Designing a nanobody against a MoaD/ThiS family protein

The target is a MoaD/ThiS family protein from Pyrodictiaceae, possibly a single domain of it.

Target sequence: MNVLVNSNYYLRKLREGRLANINRQSQQDNTTIEVEVIGSLSAKLRTTKLVFSVKGRITVEELLALLANKLTSIFHNARPKPGILIFINGRDYRVYSKDELLGDRLKVVIIQVFHGG

Its site spans a helix (E61 to N69), the following loop (T72 to R79), and nearby V54, K55 and I58. The binder is a 125-residue nanobody, numbered sequentially, that begins without a reliably modelled position on the target.

Starting sequence: EVQLLESGGGLVQPGGSLRLSCAASGRTEFLLYMGWFRQAPGKGREFVATITTGSGSPYYGDSVKGRFTISRDNSKNTAYLQMNSLRAEDTAVYYCAARSGLSSVVSRPELYKYWGQGTQVTVSS

Computed backbone of the complex, before any changes:
């Protein structure tokens, strides 16, 4: 079952991920990364949610490298395959500067859009 | 934060073979490419080969295609360069390099953040 693209649904989902309230104090400046896989993509990957913790702050390039290594079926040459959207804390990953350090709690949403003919 | 340790260089006659190894340690989960560049005296760094850390897709410089094979053991975070049919012009210091960047251009040394110390390969009759 392919995920039907509904921009209002996905935008609301992404805005919900922008909450800055971190209830758990990060020791040693760790970054927590929560990845949610939406719709039929979760069935194809046999997962709906992945959680990672890494030491220190990371850039968007480092985050995407981690994702590409963990979810090899949706990446080609370290780029998401066509039809794969990736949002980080409510924003498309491409809006971040490549050297920008991300915050210590990252909510990542991965969606496969079906462009139909 | 990532350390690269090279091994396997040496002296070999033309037509011979060598196998280089590069072991990565530290924050290796963010690496996307591991590979080799080489530098002969008086020349800039030349792209040799690189491999993606996830899918294992190899890429080669034109001067080594068909003679060199790059591979990776993901469980050991180690890349290998099998160098066959060596020629005098292959003489150089070989540097392991690794990167996390998203560019599809794999051959530019400035895109590689991490570098090993280099290992000498000398091909001499």
């Amino acid at each position: 079952m392919n995920v039907l693209v509904n921009s209002n649904y996905y935008l609301r989902k992404l805005r919900e991920g922008r909450l800055a309230n971190i209830n758990r104090q990060s020791q040693q400046d760790n970054t927590t990364i929560e990845v949610e896989v939406i719709g039929s993509l979760s069935a194809k990957l046999r997962t709906t949610k992945l959680v990672f913790s890494v030491k220190g702050r990371i850039t968007v390039e480092e985050l995407l490298a981690l994702l590409a290594n963990k979810l090899t079926s949706i990446f080609h040459n370290a780029r998401p395959k066509p039809g794969i959207l990736i949002f980080i804390n409510g924003r498309d990953y491409r809006v971040y500067s490549k050297d920008e350090l991300l915050g210590d709690r990252l909510k990542v949403v991965i969606i496969q859009v079906f462009h139909g003919g | 934060e990532v350390q690269l340790l090279e091994s396997g260089g040496g002296l070999v006659q033309p037509g011979g073979s060598l196998r280089l190894s590069c072991a990565a340690s530290g924050r290796t989960e963010f690496l996307l490419y591991m590979g080799w560049f080489r530098q002969a005296p008086g020349k800039g760094r030349e792209f040799v080969a690189t491999i993606t850390t996830g899918s294992g897709s190899p890429y080669y410089g034109d001067s080594v295609k068909g003679r060199f094979t790059i591979s990776r053991d993901n469980s050991k975070n180690t890349a290998y360069l099998q160098m066959n049919s060596l020629r005098a012009e292959d003489t150089a210091v070989y540097y392991c390099a690794a990167r996390s960047g998203l560019s599809s251009v794999v051959s530019r040394p400035e895109l590689y953040k991490y570098w090993g110390q280099g290992t000498q390969v000398t091909v001499s009759s």

All structures and outcomes here are computational predictions, untested by experiment. Substitutions always name binder residues, and each trial is compared with the working design, the best so far.

1. What do E29D in CDR1 and S100A in CDR3 do, when neither original residue has a dependable contact? The variant comes out behind in the prediction. It too lacks a settled position, so contacts cannot explain the difference.

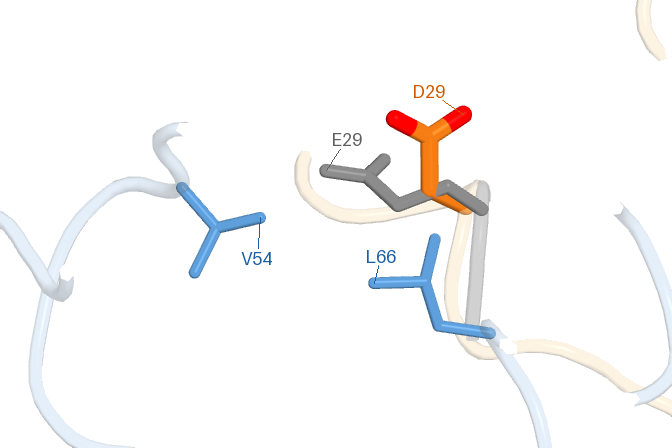
E29D beside target V54 and L66, with the old side chain gray, the new one orange and target residues blue. The close-ups each come from a single predicted structure, whose polar contacts are dashed; the text follows the consensus of the predictions, so the two can differ.

2. How do L31H and Y33M fare in the same unplaced CDR1? Predicted binding is reduced. Again no trustworthy interface emerges to suggest why.

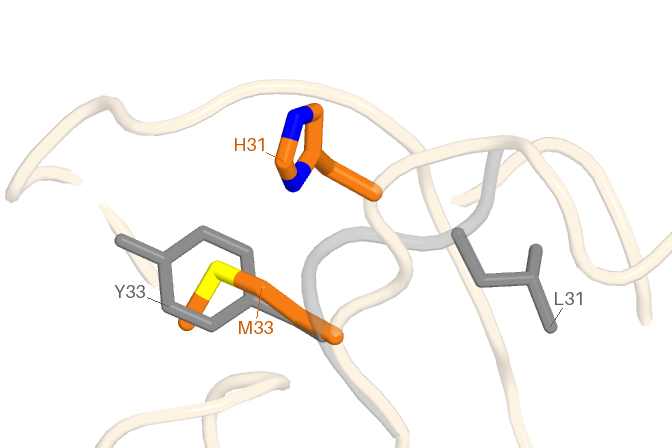
L31H and Y33M, with no target residue near enough to draw.

3. What about L32A in CDR1 and S55D in CDR2, neither position yet having a known partner? Predicted binding is greatly improved, and this becomes the working design. The nanobody now docks, with D55 hydrogen-bonding to target H76 and resting against it, and A32 grazing target A65 and A78. Aspartate may anchor the loop while alanine makes room, but their contributions cannot be separated.

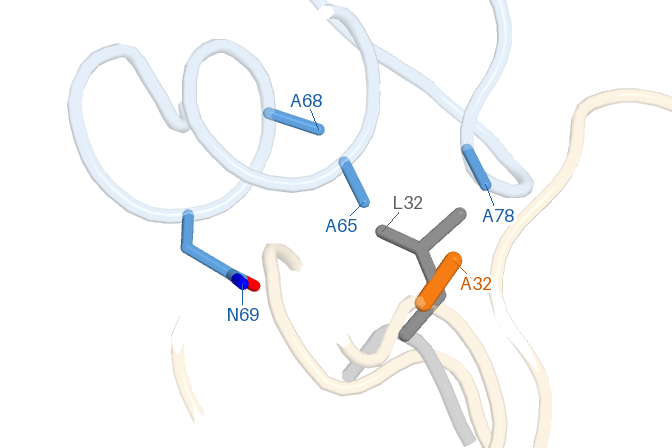
L32A among target A65, A68, N69 and A78.

4. Binder R27 hydrogen-bonds to the target's K55 backbone, T52 lies against target N77, and L102 against target L64 and Y93. What follows from R27E, T52F and L102Y? The variant falls far behind in the prediction, with no dependable docking. Glutamate cannot donate arginine's hydrogen bond, and the two rings may crowd the interface.

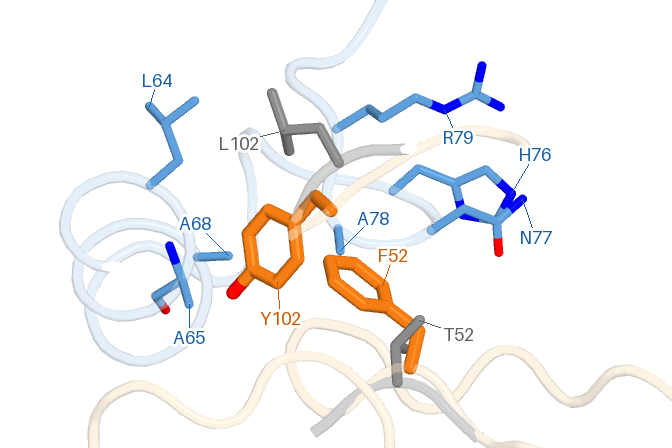
L102Y and T52F near target L64, A65, A68 and H76 to R79.

5. With binder T52 against target N77 and S104 brushing target R79, what do T52V and S104P bring? Predicted binding is improved, and both are kept. The contacts persist. Valine is about threonine's size, suggesting that the hydroxyl is dispensable, and proline may stiffen CDR3.

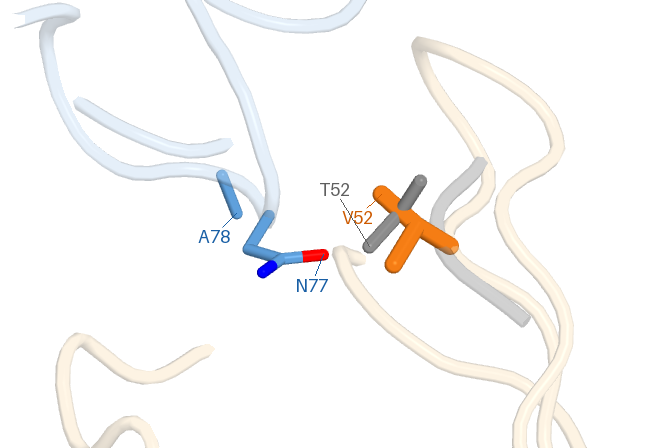
T52V beside target N77 and A78.

6. Binder E29 rests on target L66, the backbones of E29 and G54 hydrogen-bond to target N69, and L102 meets target E61, L64 and Y93. How do E29N, G54S and L102M compare? They come out far behind in the prediction, and the docking becomes uncertain. Serine may disturb a turn that needs glycine, though either other substitution could be responsible.

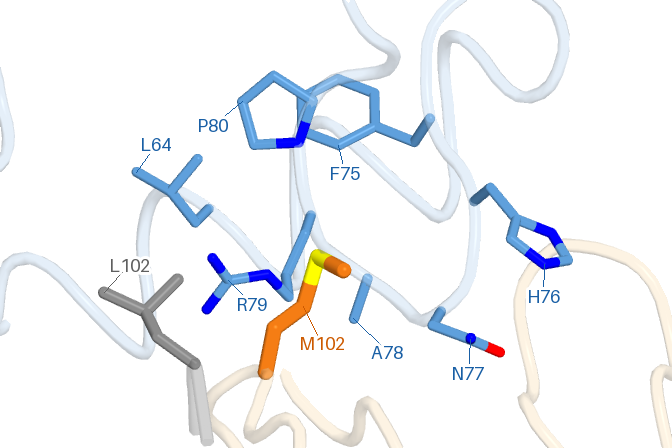
L102M near target L64 and F75 to P80.

7. What happens with T53V, G101S and V105T, given that T53 hydrogen-bonds to target N69, G101 skims target E61 and A78, and V105 has no lasting contact? Predicted binding is essentially unchanged, so the working design stays. V53 only grazes N69, S101 skims E61, and binder L102 trades target Y93 for A78. The lost hydrogen bond seems dispensable or compensated.

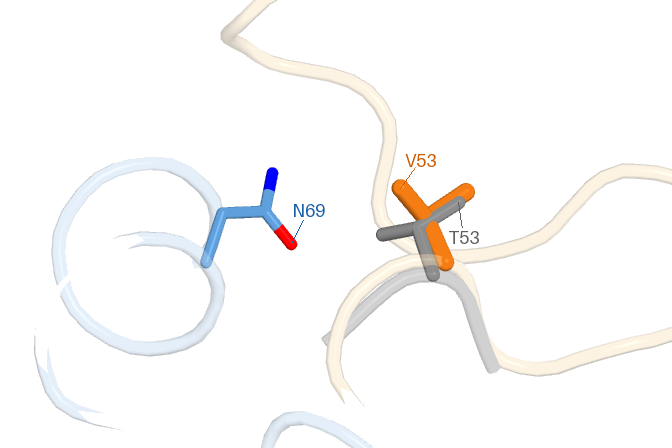
T53V beside target N69.

8. Binder G101 still skims target E61 and A78, while S107 has no regular partner. Do G101S and S107D matter? The prediction is about level, and neither is adopted. S101 lightly meets E61 and D107 finds no partner, consistent with little change at the interface.

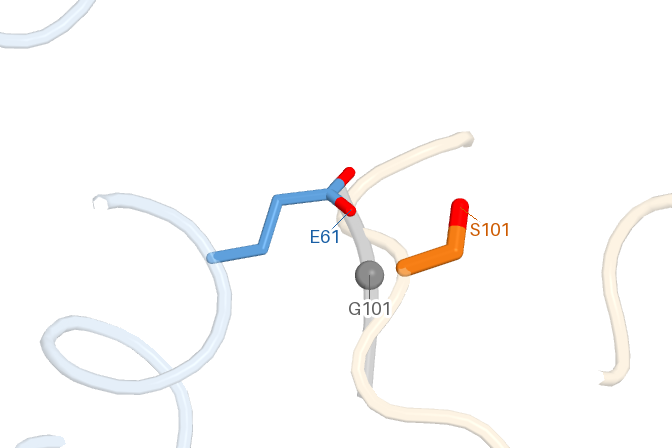
G101S beside target E61.

9. Binder E29 contacts target L66 and N69, Y33 and D55 hydrogen-bond to the target's N77 backbone, and D55 also bonds to H76. What is the effect of E29D, Y33E and D55S? Predicted binding is sharply reduced, with no reliable placement. Shortening all three side chains probably weakens the hold on both helix and loop.

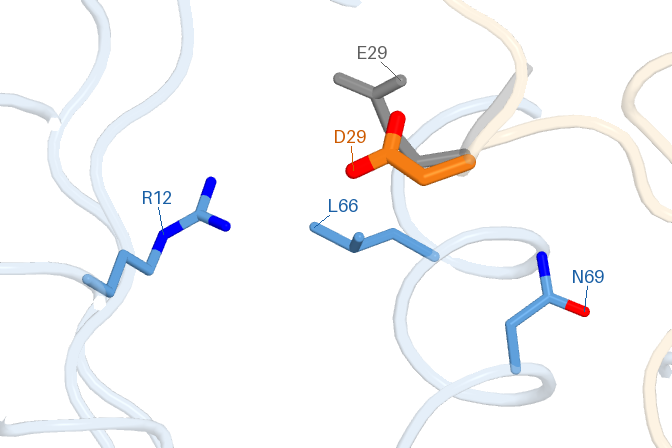
E29D near target R12, L66 and N69.

10. What if T53V and G101S come with P58T, where T53 bonds to target N69, G101 skims target E61 and A78, and P58 has no lasting contact? This combination comes out ahead in the prediction and becomes the working design. V53 grazes N69, S101 brushes E61, binder L102 shifts from target Y93 to A78, and binder S100 leaves E61. T58 gains no partner, so contacts do not explain the gain. Comparison with trial 7 points to P58T, perhaps through loop shape, although V105T also differs.

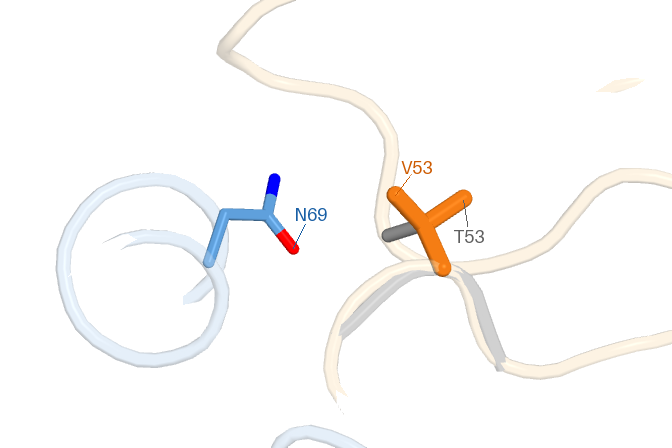
T53V next to target N69.

11. Binder R27 bonds to the target's K55 backbone, and D55 to target H76 and the N77 backbone. How do R27N and D55N perform? Predicted binding drops steeply, and the model cannot place the nanobody with confidence. Asparagine may be too short at 27, while at 55 it keeps aspartate's shape but loses a potentially useful charge.

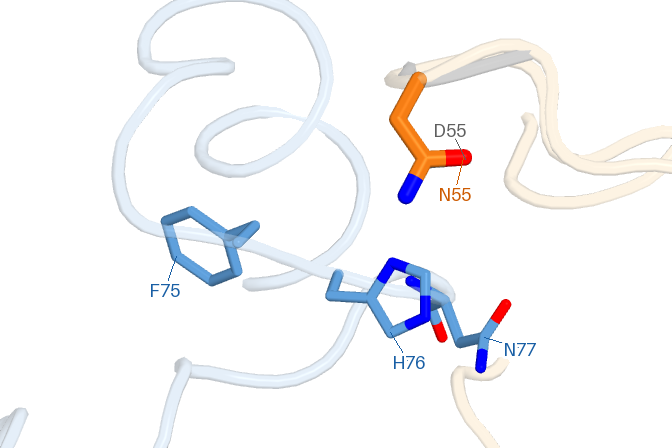
D55N near target F75, H76 and N77.

12. Binder Y33 bonds to the target's N77 backbone, S101 brushes target E61, and S103 brushes E61 and R79. Where do Y33F, S101L and S103D lead? Far behind in the prediction, although the nanobody stays docked. F33, lacking the hydroxyl, merely grazes target N77 and A78, and D103 loses steady contact. L101 presses against E61, while binder L102 loses its backbone bond and packing there. The missing hydrogen bonds plausibly outweigh the new packing.

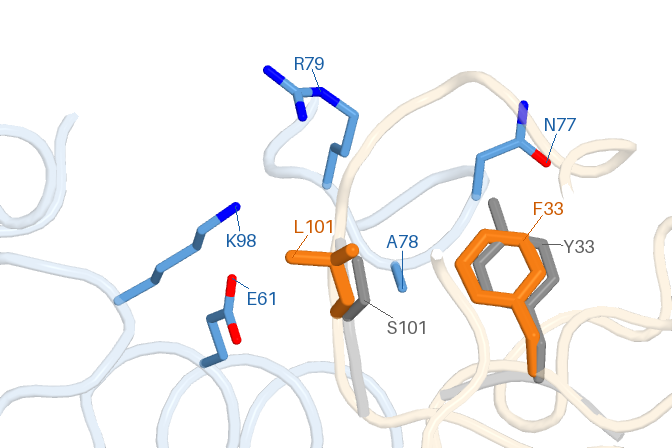
Y33F and S101L near target E61, N77, A78, R79 and K98.

13. What do R27K, S57L and Y59I do, when R27 bonds to the target's K55 backbone, S57 skims target H76 and N77, and Y59 hydrogen-bonds to N77? Predicted binding is much reduced, and no clear docking remains. Isoleucine cannot replace tyrosine's bond, leucine may crowd the loop, and lysine keeps arginine's charge but not its geometry.

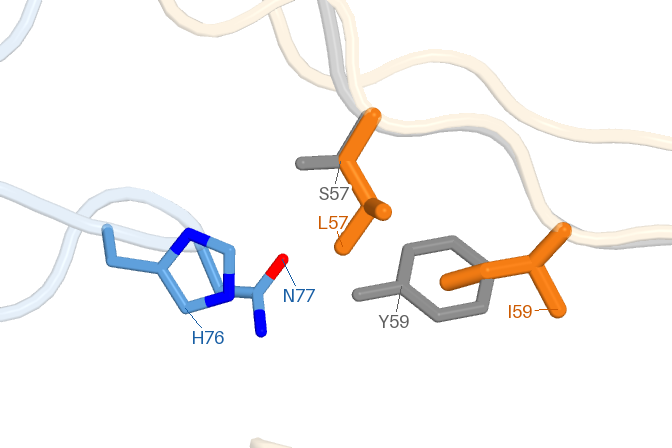
Y59I and S57L beside target H76 and N77.

14. The backbone of binder G54 bonds to target N69, and S100 lies against target E62. What comes of G54Y and S100D? The pair lands far behind in the prediction, without a settled position. Tyrosine may not fit where glycine approaches the helix, and aspartate may repel E62.

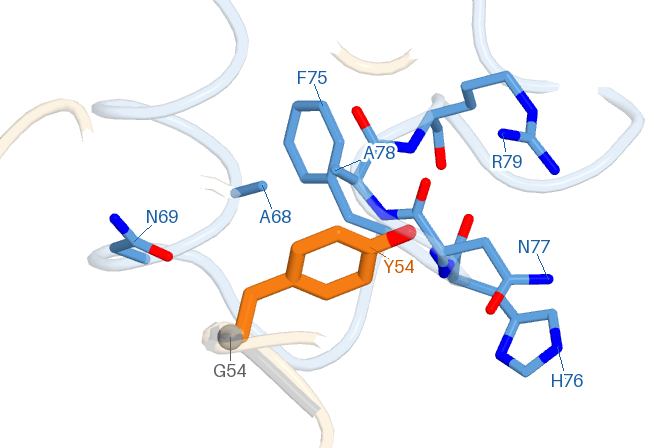
G54Y near target A68, N69 and F75 to R79.

15. Binder S101 brushes target E61, while L102 makes backbone bonds to target E61 and R79 and nestles against E61, L64 and A78. How do S101T and L102P compare? Predicted binding is about the same, and neither is kept. P102 loses the backbone bonds and the L64 contact but sits against E61, A78 and R79. T101 now hydrogen-bonds to E61 and leans on it, which may compensate.

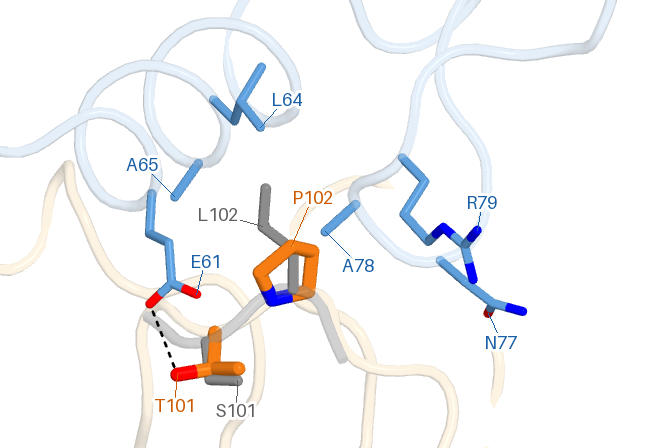
L102P and S101T near target E61, L64, A65 and N77 to R79.

16. With binder E29 on target L66 and N69, and Y33 bonded to the target's N77 backbone, what do E29R and Y33L change? Predicted binding is heavily reduced, and the placement becomes unreliable. Leucine cannot make tyrosine's bond, and the longer, oppositely charged arginine may suit the helix surface poorly.

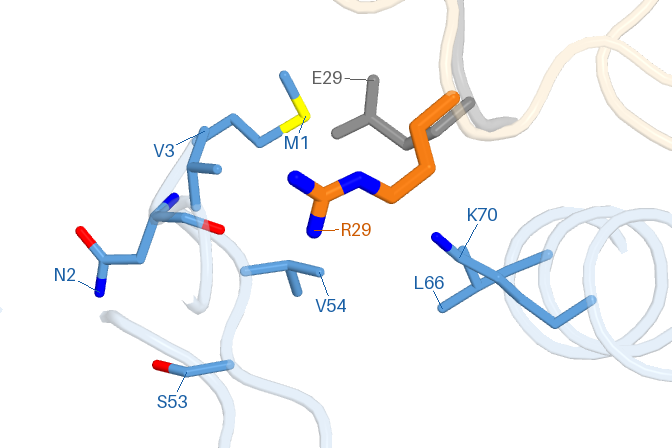
E29R near target V54, L66 and K70.

17. Binder R27 and Y33 bond to the target backbone at K55 and N77, respectively. What is the result of R27W and Y33T? The variant comes out far behind in the prediction, with its docking in doubt. Rigid tryptophan and short threonine probably cannot reach the same backbone atoms.

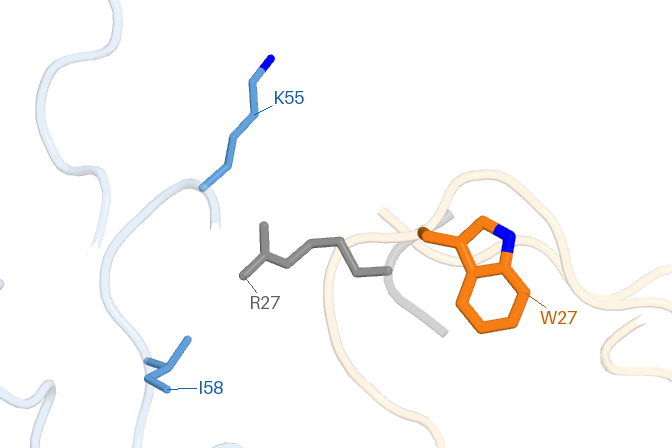
R27W beside target K55 and I58.

The best design is that of trial 10, carrying L32A, T52V, T53V, S55D, P58T, G101S and S104P. It comes out far ahead of the start in the prediction, with a confidently modelled interface.

Final sequence: EVQLLESGGGLVQPGGSLRLSCAASGRTEFLAYMGWFRQAPGKGREFVATIVVGDGSTYYGDSVKGRFTISRDNSKNTAYLQMNSLRAEDTAVYYCAARSSLSPVVSRPELYKYWGQGTQVTVSS

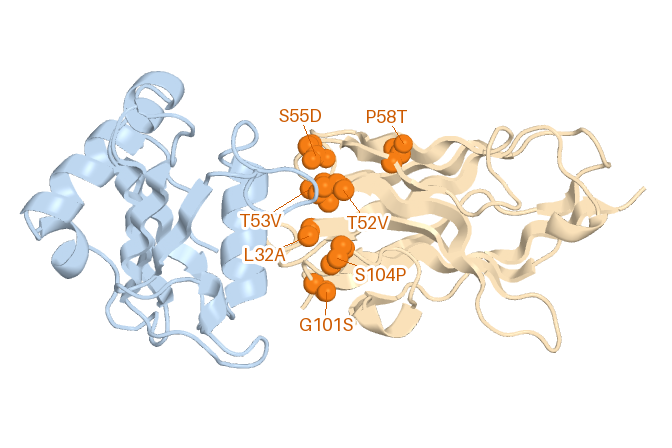
The final complex, with the target pale blue, the binder pale orange and side chains that differ from the start as orange spheres.

The predictions favor a binder that holds the target's loop and helix together. At the loop, they favor aspartate at binder position 55 for target H76 and N77, tyrosines at 33 and 59 for hydrogen bonds to N77, and a compact valine at 52. At the helix, target N69 bonds to the binder backbone at 29, 31 and 54, favoring glycine at 54 and perhaps a small alanine nearby at 32. Binder E29 rests on target L66, and R27 reaches the target's K55 backbone. Binder F30, never varied, covers target V54, I58, E62 and L66. In CDR3, a small, uncharged S100 suits target E62, and L102 fits against target E61, L64 and A78, with proline tolerated alongside T101.

The predictions disfavor removing the hydrogen-bonding groups at binder positions 27, 33, 55 and 59, adding bulky rings at 52, 54 or 102, replacing E29, and putting an acid opposite target E62. Since every trial combines substitutions, these preferences are inferences from groups of changes.